Designing a minibinder against MsrB

The target was the bacterial peptide methionine sulfoxide reductase MsrB, an enzyme that repairs oxidized methionine in proteins. The binding site was made up of several loops and the strands beside them, a surface that mixed aromatic side chains, exposed glycine backbone and charged groups.

Target sequence: MREPTGSYNRPSDEELKKRLTARQYDVMCNNGTEAPYSSEYWDSDAEGIYVNAVTGEPLFTSYDKFSSGCGWPSFSKPIDEASIREKNDTSHGMVRTEVRSTGGDFHLGHVFTDGPEERGGLRYCINGAAIRFIPREDIEVEGYSYLLPYLKSREREAENKK

Starting binder sequence: MEEEVRAIVRRILSHYEGEEAEGLREVGEELVRAVRERGADPTSDEVHREMYEFGEERGIPNAQTFLDMLLYWIKEEKKEEERRRRQ

Predicted structure:
Amino acid sequence: MREPTGSYNRPSDEELKKRLTARQYDVMCNNGTEAPYSSEYWDSDAEGIYVNAVTGEPLFTSYDKFSSGCGWPSFSKPIDEASIREKNDTSHGMVRTEVRSTGGDFHLGHVFTDGPEERGGLRYCINGAAIRFIPREDIEVEGYSYLLPYLKSREREAENKK
Amino acid sequence: MEEEVRAIVRRILSHYEGEEAEGLREVGEELVRAVRERGADPTSDEVHREMYEFGEERGIPNAQTFLDMLLYWIKEEKKEEERRRRQ
Repeated sequence: MREPTGSYNRPSDEELKKRLTARQYDVMCNNGTEAPYSSEYWDSDAEGIYVNAVTGEPLFTSYDKFSSGCGWPSFSKPIDEASIREKNDTSHGMVRTEVRSTGGDFHLGHVFTDGPEERGGLRYCINGAAIRFIPREDIEVEGYSYLLPYLKSREREAENKK
Repeated sequence: MEEEVRAIVRRILSHYEGEEAEGLREVGEELVRAVRERGADPTSDEVHREMYEFGEERGIPNAQTFLDMLLYWIKEEKKEEERRRRQ
């Protein structure tokens, strides 16, 4: 679900270099991969959403995050598939599907088909440097109130499965 | 290099459990075997592809990501060894 009135645009490269840490810039702008297990998010179970670190575009919720031993944050699906753009990646001698943000065309990570079957079989493997966490209690203050109906639906769904 | 690869495999496996850990162990052991028995370069695209195919043939989940983590740390280990040799 996208913000009704906004779009997510890529700032100039000069602005990006000023705003981003070296790690963030390498990942988001140069298709780098952060070290496994280095993100504060890879094993987090905190409730909330993950947004594009540059644009604030909502990308994933905590309800779609899962643990797998993978050293990068893993999600079963995005908030809105329209926020994600897929691209073939043949680096390292393997065929992978790169995931980029539709808004701003930033590198995020990769998606694999080895995710939990009960969640749809997909695993979005995302660099923590490309995202920023918004705690559930900060959703309204951070300007994401339009997502509350969706988040409340996901909360109810999660409670019913436990 | 064999011992370093084995150590990296064990460290990453410590984050996995059950059948998933056992499957990934098979992929890691195959990589170690390739290095030990035929002197394979564990950072080469060819060897990486071989290990990926090994995991796919056996239906081992997470194998591609597991190999990506191995590759990252193996490359870091090689850089550190080169740095030490030059000092």

All structures and effects on binding described here were computed, not measured, and they may be mistaken. The binder was a largely helical chain of 87 residues. In the starting model, its fourth helix lay across the target's Ala35, Pro36, Tyr37, Cys70 and Trp72 and reached the target's Arg96 and Arg123. Its third helix met the target loop running from His92 to Met94, and the end of its first helix sat by the target's Gly69. Each mutant was made from the best design so far, called the working design, and compared with it. All replacements were in the binder.

The first mutant combined His48Thr, Thr65Tyr and Tyr72Ile, and it underperformed the starting design in silico by a wide margin. In the binder's third helix, His48 had rested against the target's Met94. In the fourth, Thr65 had touched the target's Cys70 and Trp72 and hydrogen-bonded to its Arg123, while Tyr72 had covered the target's Glu34, Ala35 and Pro36. The mutant could not be placed reliably on the target. A tyrosine may have been too large for the space at position 65, but either of the other replacements could also have been responsible. None was kept.

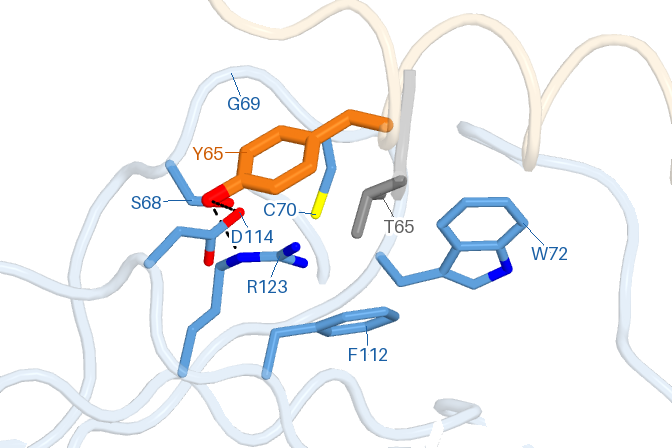
Thr65Tyr near the target's Cys70, Trp72 and Arg123, with the old side chain in gray, the new one in orange and target residues in blue. These views use one predicted model apiece and draw its polar contacts as dashes; only those that persist from model to model count as bonds in the text.

His15Val, at the end of the first helix, also underperformed heavily in silico. The binder's histidine had lain against the target's Tyr37, Trp42 and Gly69, and with valine the model found no dependable binding position. A short, branched side chain probably could not reproduce the fit of a flat ring against aromatic neighbors. Valine is also less comfortable in a helix. His15 stayed.

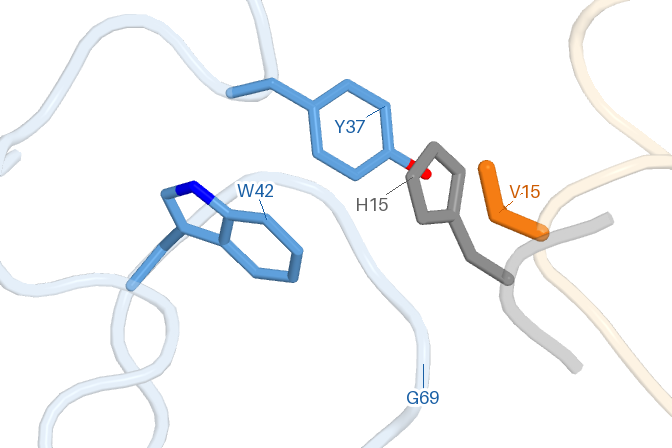
His15Val beside the target's Tyr37, Trp42 and Gly69.

With Trp73Phe, in the fourth helix, the binder outperformed the starting design in silico. The tryptophan had contacted the target's Ala35 and Pro36, whereas the phenylalanine contacted its Pro36 and Tyr37. Aromatic rings sit well against proline, and the smaller ring may have fitted this part of the loop more neatly. This mutant became the working design.

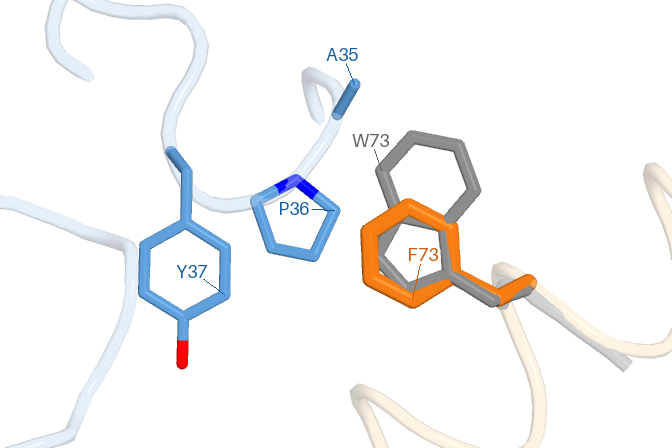
Trp73Phe next to the target's Ala35, Pro36 and Tyr37.

Met69Phe, one helical turn earlier, left the binder underperforming badly in silico. The methionine had been lodged among the target's Pro36, Tyr37, Cys70 and Trp72, and no credible complex emerged with phenylalanine. An unbranched side chain can bend to follow a confined space, so the rigid ring may simply not have fitted. The replacement was dropped.

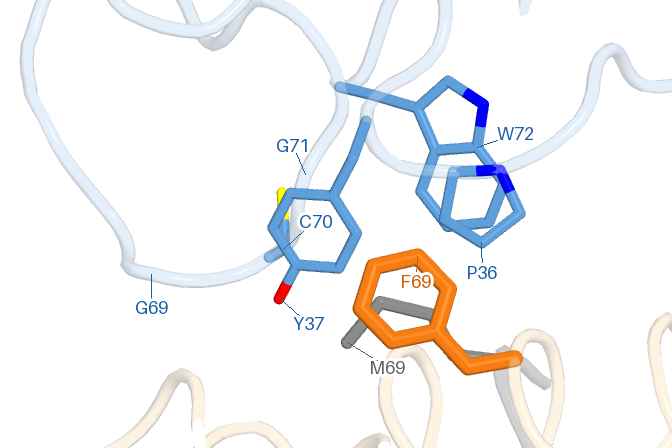
Met69Phe among the target's Pro36, Tyr37, Cys70 and Trp72.

Asn62Leu, Thr65Ser and Met69Glu were made together, and the mutant outperformed the working design in silico. In the loop before the binder's fourth helix, Leu62 retained the asparagine's backbone hydrogen bond to the target's Asp114 and added contact with the target's Ser68 and Arg123. The binder's Ser65 kept the hydrogen bond to that arginine, though it gave up the threonine's contact with the target's Cys70 and Trp72. The binder's Glu69 still lay against the target's Pro36, Tyr37 and Trp72, and it now formed hydrogen bonds to the target's Tyr37 and Gly71 backbone. Elsewhere, the binder's Tyr16 gained contact with the target's Ser68 and Cys70, and the binder's Asp68 with the target's Trp72.

Glutamate plausibly suited position 69 because it is about as slender as methionine but ends in oxygens that accept hydrogen bonds. The gain could not be assigned to any single replacement, however, and all three were carried forward.

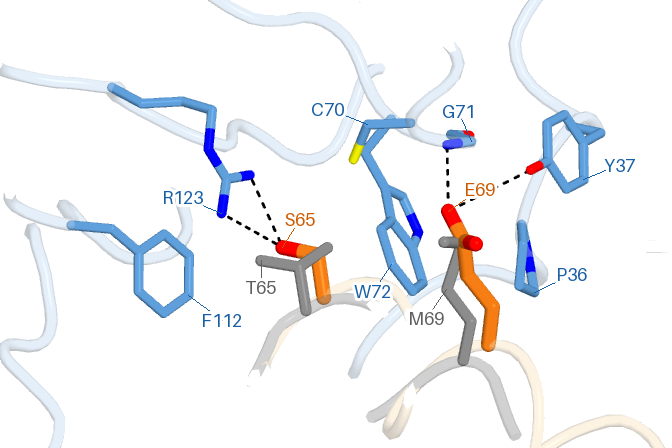
Met69Glu and Thr65Ser with the target's Tyr37, Gly71, Trp72 and Arg123.

The Leu62Arg mutant underperformed in silico. Like the leucine, the arginine touched the target's Ser68 and Arg123 and kept the backbone hydrogen bond to the target's Asp114. It also brought a positive charge close to that of the target's Arg123, and repulsion between them was the likely cost. The working design kept Leu62.

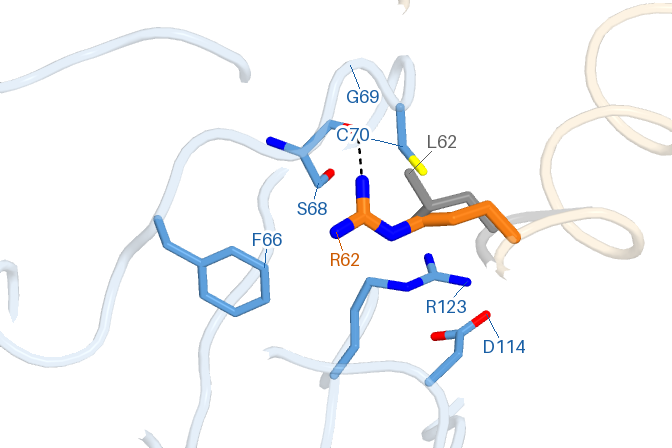
Leu62Arg near the target's Ser68, Asp114 and Arg123.

The next mutant carried Ala63Ser, Asp68Ala and Tyr72His, all in the fourth helix, and underperformed severely in silico. The binder's Ala63 had only grazed the target's Asp114. Its Asp68, by contrast, had formed a salt bridge with the target's Arg96 and leaned on the target's Trp72, and its Tyr72 had covered the target's Ala35 and Pro36. The mutant's placement was too uncertain for contacts to be read. Alanine cannot make a salt bridge, which offered an obvious explanation, but the smaller, more polar ring at position 72 or the new serine may have contributed. All three were discarded.

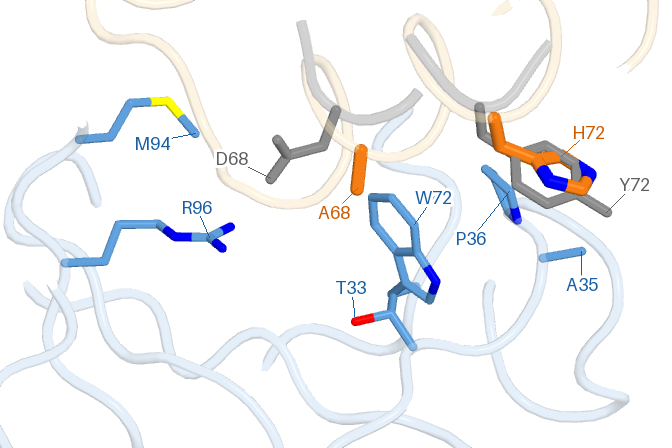
Tyr72His and Asp68Ala, overlaid on the earlier design's pose, near the target's Ala35, Pro36, Trp72 and Arg96.

Tyr72Phe performed about as well as the working design in silico. The phenylalanine covered the target's Ala35 and Pro36 just as the tyrosine had, suggesting that the ring made the useful contact and the hydroxyl added little. A hydrogen bond from the binder's Asp45 to the target's His92 disappeared without evident cost. With nothing gained, the binder's Tyr72 was retained.

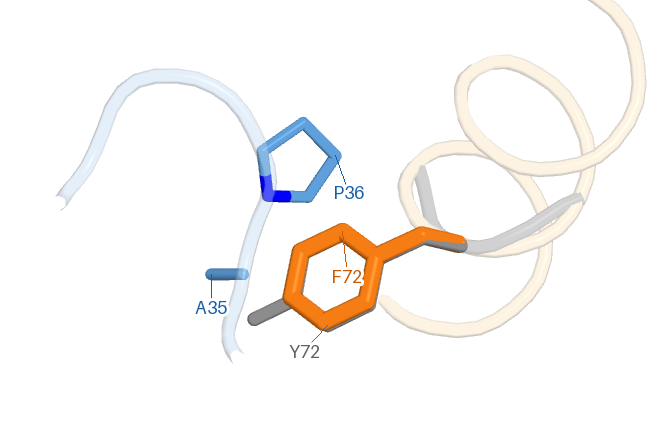
Tyr72Phe against the target's Ala35 and Pro36.

Glu69Lys produced a mutant that greatly underperformed in silico, and the model no longer settled on a binding position. Lysine is flexible and unbranched, but its positively charged tip cannot accept the hydrogen bonds that glutamate had made with the target's Tyr37 and Gly71 backbone. Since neutral methionine had been tolerated here, the missing bonds were probably only part of the problem, and a longer side chain with an unpartnered positive charge may have been hard to accommodate. Glu69 remained in the binder.

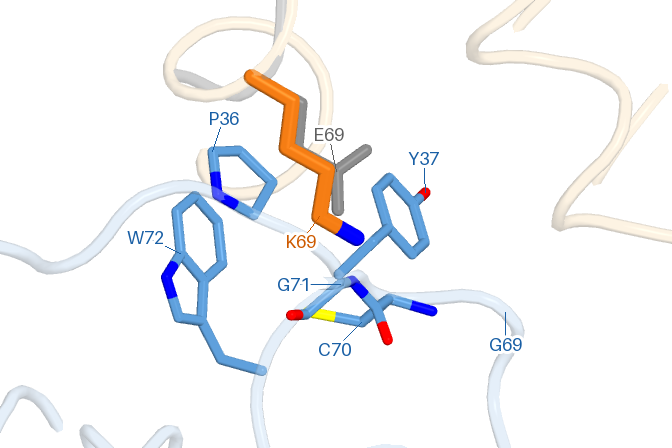
Glu69Lys, overlaid on the earlier design's pose, by the target's Pro36, Tyr37, Gly71 and Trp72.

Together, Tyr16Phe, Glu20Thr and Glu81Arg roughly matched the working design in silico. In the loop after the binder's first helix, Phe16 preserved the tyrosine's contacts with the target's Ser68, Gly69 and Cys70. The binder's Glu20, in the second helix, had only brushed the target's Ser68, and threonine made no lasting contact. Position 81, far along the fourth helix, had none before or after. The binder's Leu62 picked up contact with the target's Cys70, and its Asp45 again lost the bond to the target's His92. The ring at position 16 appeared sufficient without its hydroxyl, but the working design was left unchanged.

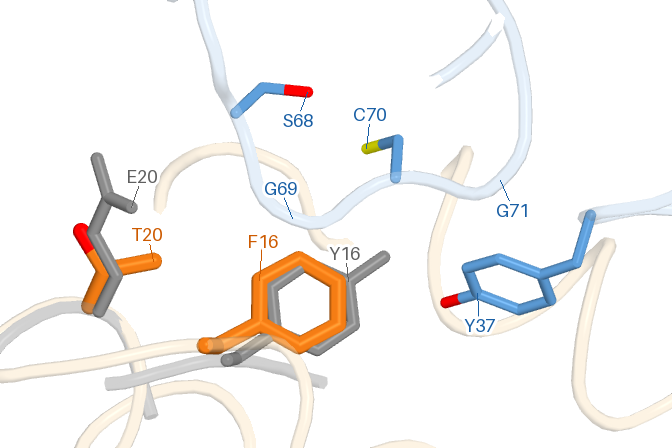
Tyr16Phe and Glu20Thr near the target's Ser68, Gly69 and Cys70.

Phe73Met underperformed in silico. In the working design at this stage, the phenylalanine's steady contact was with the target's Pro36. Methionine reached both the target's Pro36 and Tyr37, and the binder's Tyr72 gained contact with the target's Glu34, so lost contacts did not explain the result. Given the earlier comparison with tryptophan, a compact, rigid ring may have been the best shape of the three. Phe73 was kept.

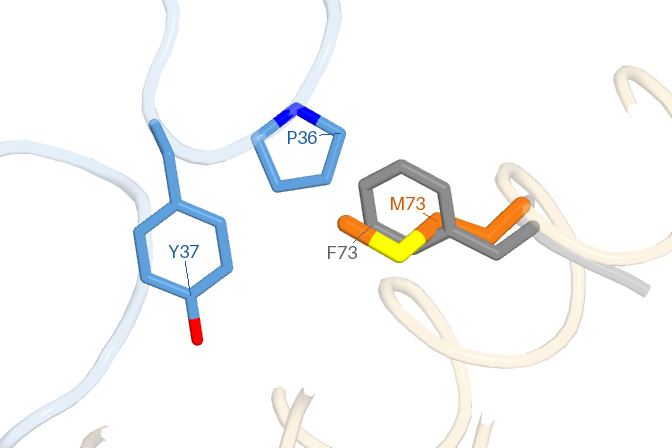
Phe73Met beside the target's Pro36 and Tyr37.

Combining Leu62Tyr, Ser65Trp and Glu69Tyr made the binder underperform sharply in silico. Large aromatic side chains replaced the leucine and serine that had met the target's Arg123, as well as the glutamate that had bonded to the target's Tyr37 and Gly71. No trustworthy complex was obtained. Crowding was a reasonable inference, in line with the earlier mutants bearing rings at positions 65 and 69, although the individual effects could not be separated. The mutant was set aside.

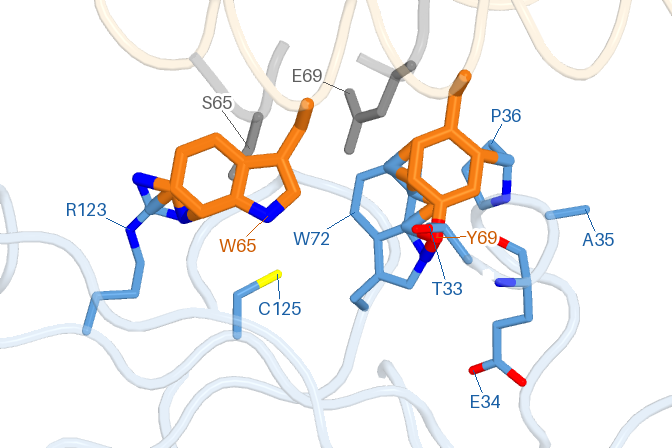
Glu69Tyr and Ser65Trp near the target's Pro36, Trp72, Arg123 and Cys125.

Pro61Ala, in a short strand just ahead of the binder's Leu62, outperformed the working design in silico. Proline and alanine both made only glancing contact with the target's Asp114, but the neighboring leucine now reached the target's Cys70. Removing proline's backbone restraint may have let this segment settle more favorably. The same leucine contact had appeared earlier without a benefit, so it was not a full explanation. Ala61 joined the working design.

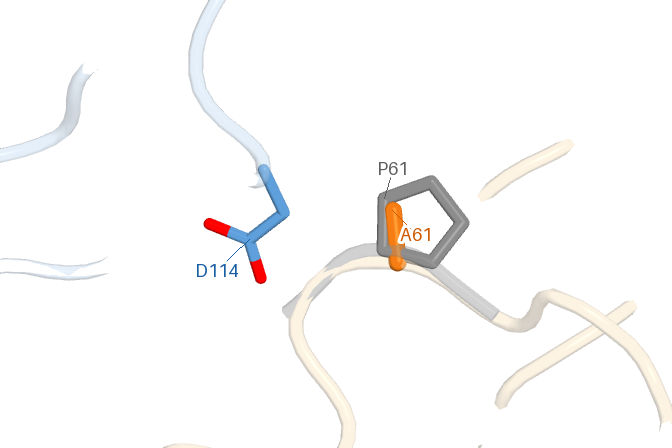
Pro61Ala next to the target's Asp114.

Arg10Glu, in the first helix, neither outperformed nor underperformed to any clear extent in silico. Neither side chain made persistent contact with the target, which probably explained why even a charge reversal mattered so little. The binder kept Arg10.

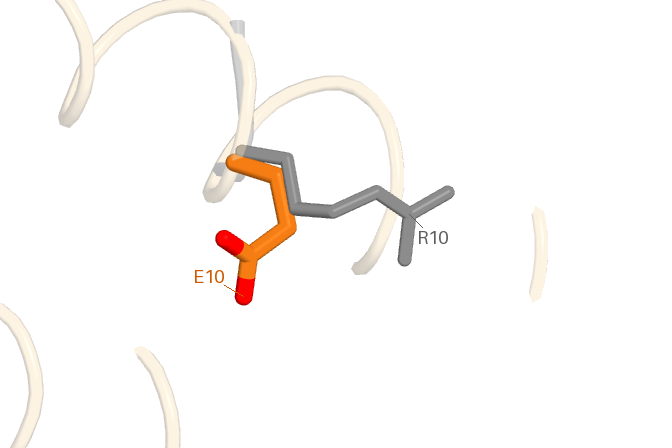
Arg10Glu, with no target residue close enough to be drawn.

The Gln64Ser mutant outperformed the working design in silico. Near the start of the binder's fourth helix, the glutamine had touched the target's Met94, Arg96 and Phe112, while serine touched only the phenylalanine. At the same time, Tyr52 in the binder's third helix gained a hydrogen bond to the backbone of the target's Val95. The shorter side chain may have left room for that tyrosine to approach the loop, giving a better predicted fit despite the contacts surrendered. The replacement was adopted.

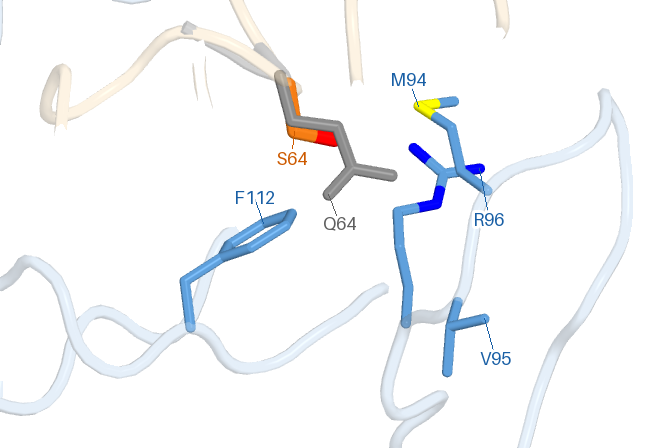
Gln64Ser with the target's Met94, Val95, Arg96 and Phe112.

This mutant was the best design overall. It carried Pro61Ala, Asn62Leu, Gln64Ser, Thr65Ser, Met69Glu and Trp73Phe, far outperformed the starting design in silico, and had a confidently predicted interface.

Final binder sequence: MEEEVRAIVRRILSHYEGEEAEGLREVGEELVRAVRERGADPTSDEVHREMYEFGEERGIALASSFLDELLYFIKEEKKEEERRRRQ

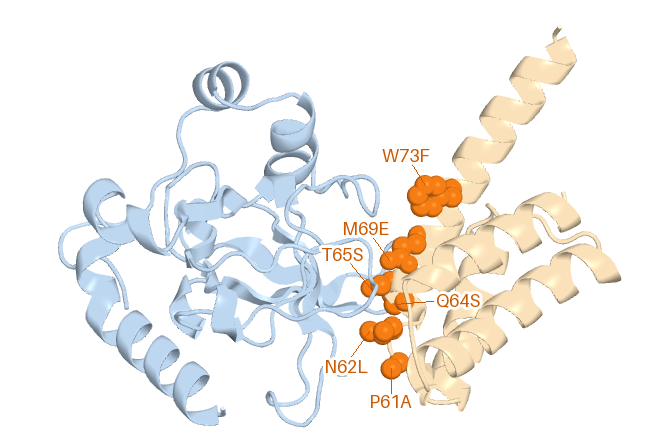
The whole final complex, with the target in pale blue, the binder in pale orange and the side chains that differ from the start as orange spheres.

Overall, the predictions favored a fourth helix with slim polar side chains at the center of the interface and rings farther along. The best design had Glu69 bonding to the target's Tyr37 and Gly71, Ser65 bonding to the target's Arg123, and Asp68 paired with the target's Arg96, though the benefit of each was never isolated. Position 72 accepted tyrosine or phenylalanine over the target's Ala35 and Pro36, and position 73 preferred phenylalanine to tryptophan or methionine. Leading into that helix, the models favored alanine at 61, an uncharged leucine at 62 and a small serine at 64. Around the edges, the binder's His15 and an aromatic ring at 16 covered the target loop around Gly69, while its His48 and Tyr52 met the target's Met94.

The predictions argued against phenylalanine or lysine at binder position 69, valine at 15, and a positive charge at 62 beside the target's Arg123. With less certainty, because the replacements came in groups, they also discouraged large rings at binder position 65 and removal of the acid at 68.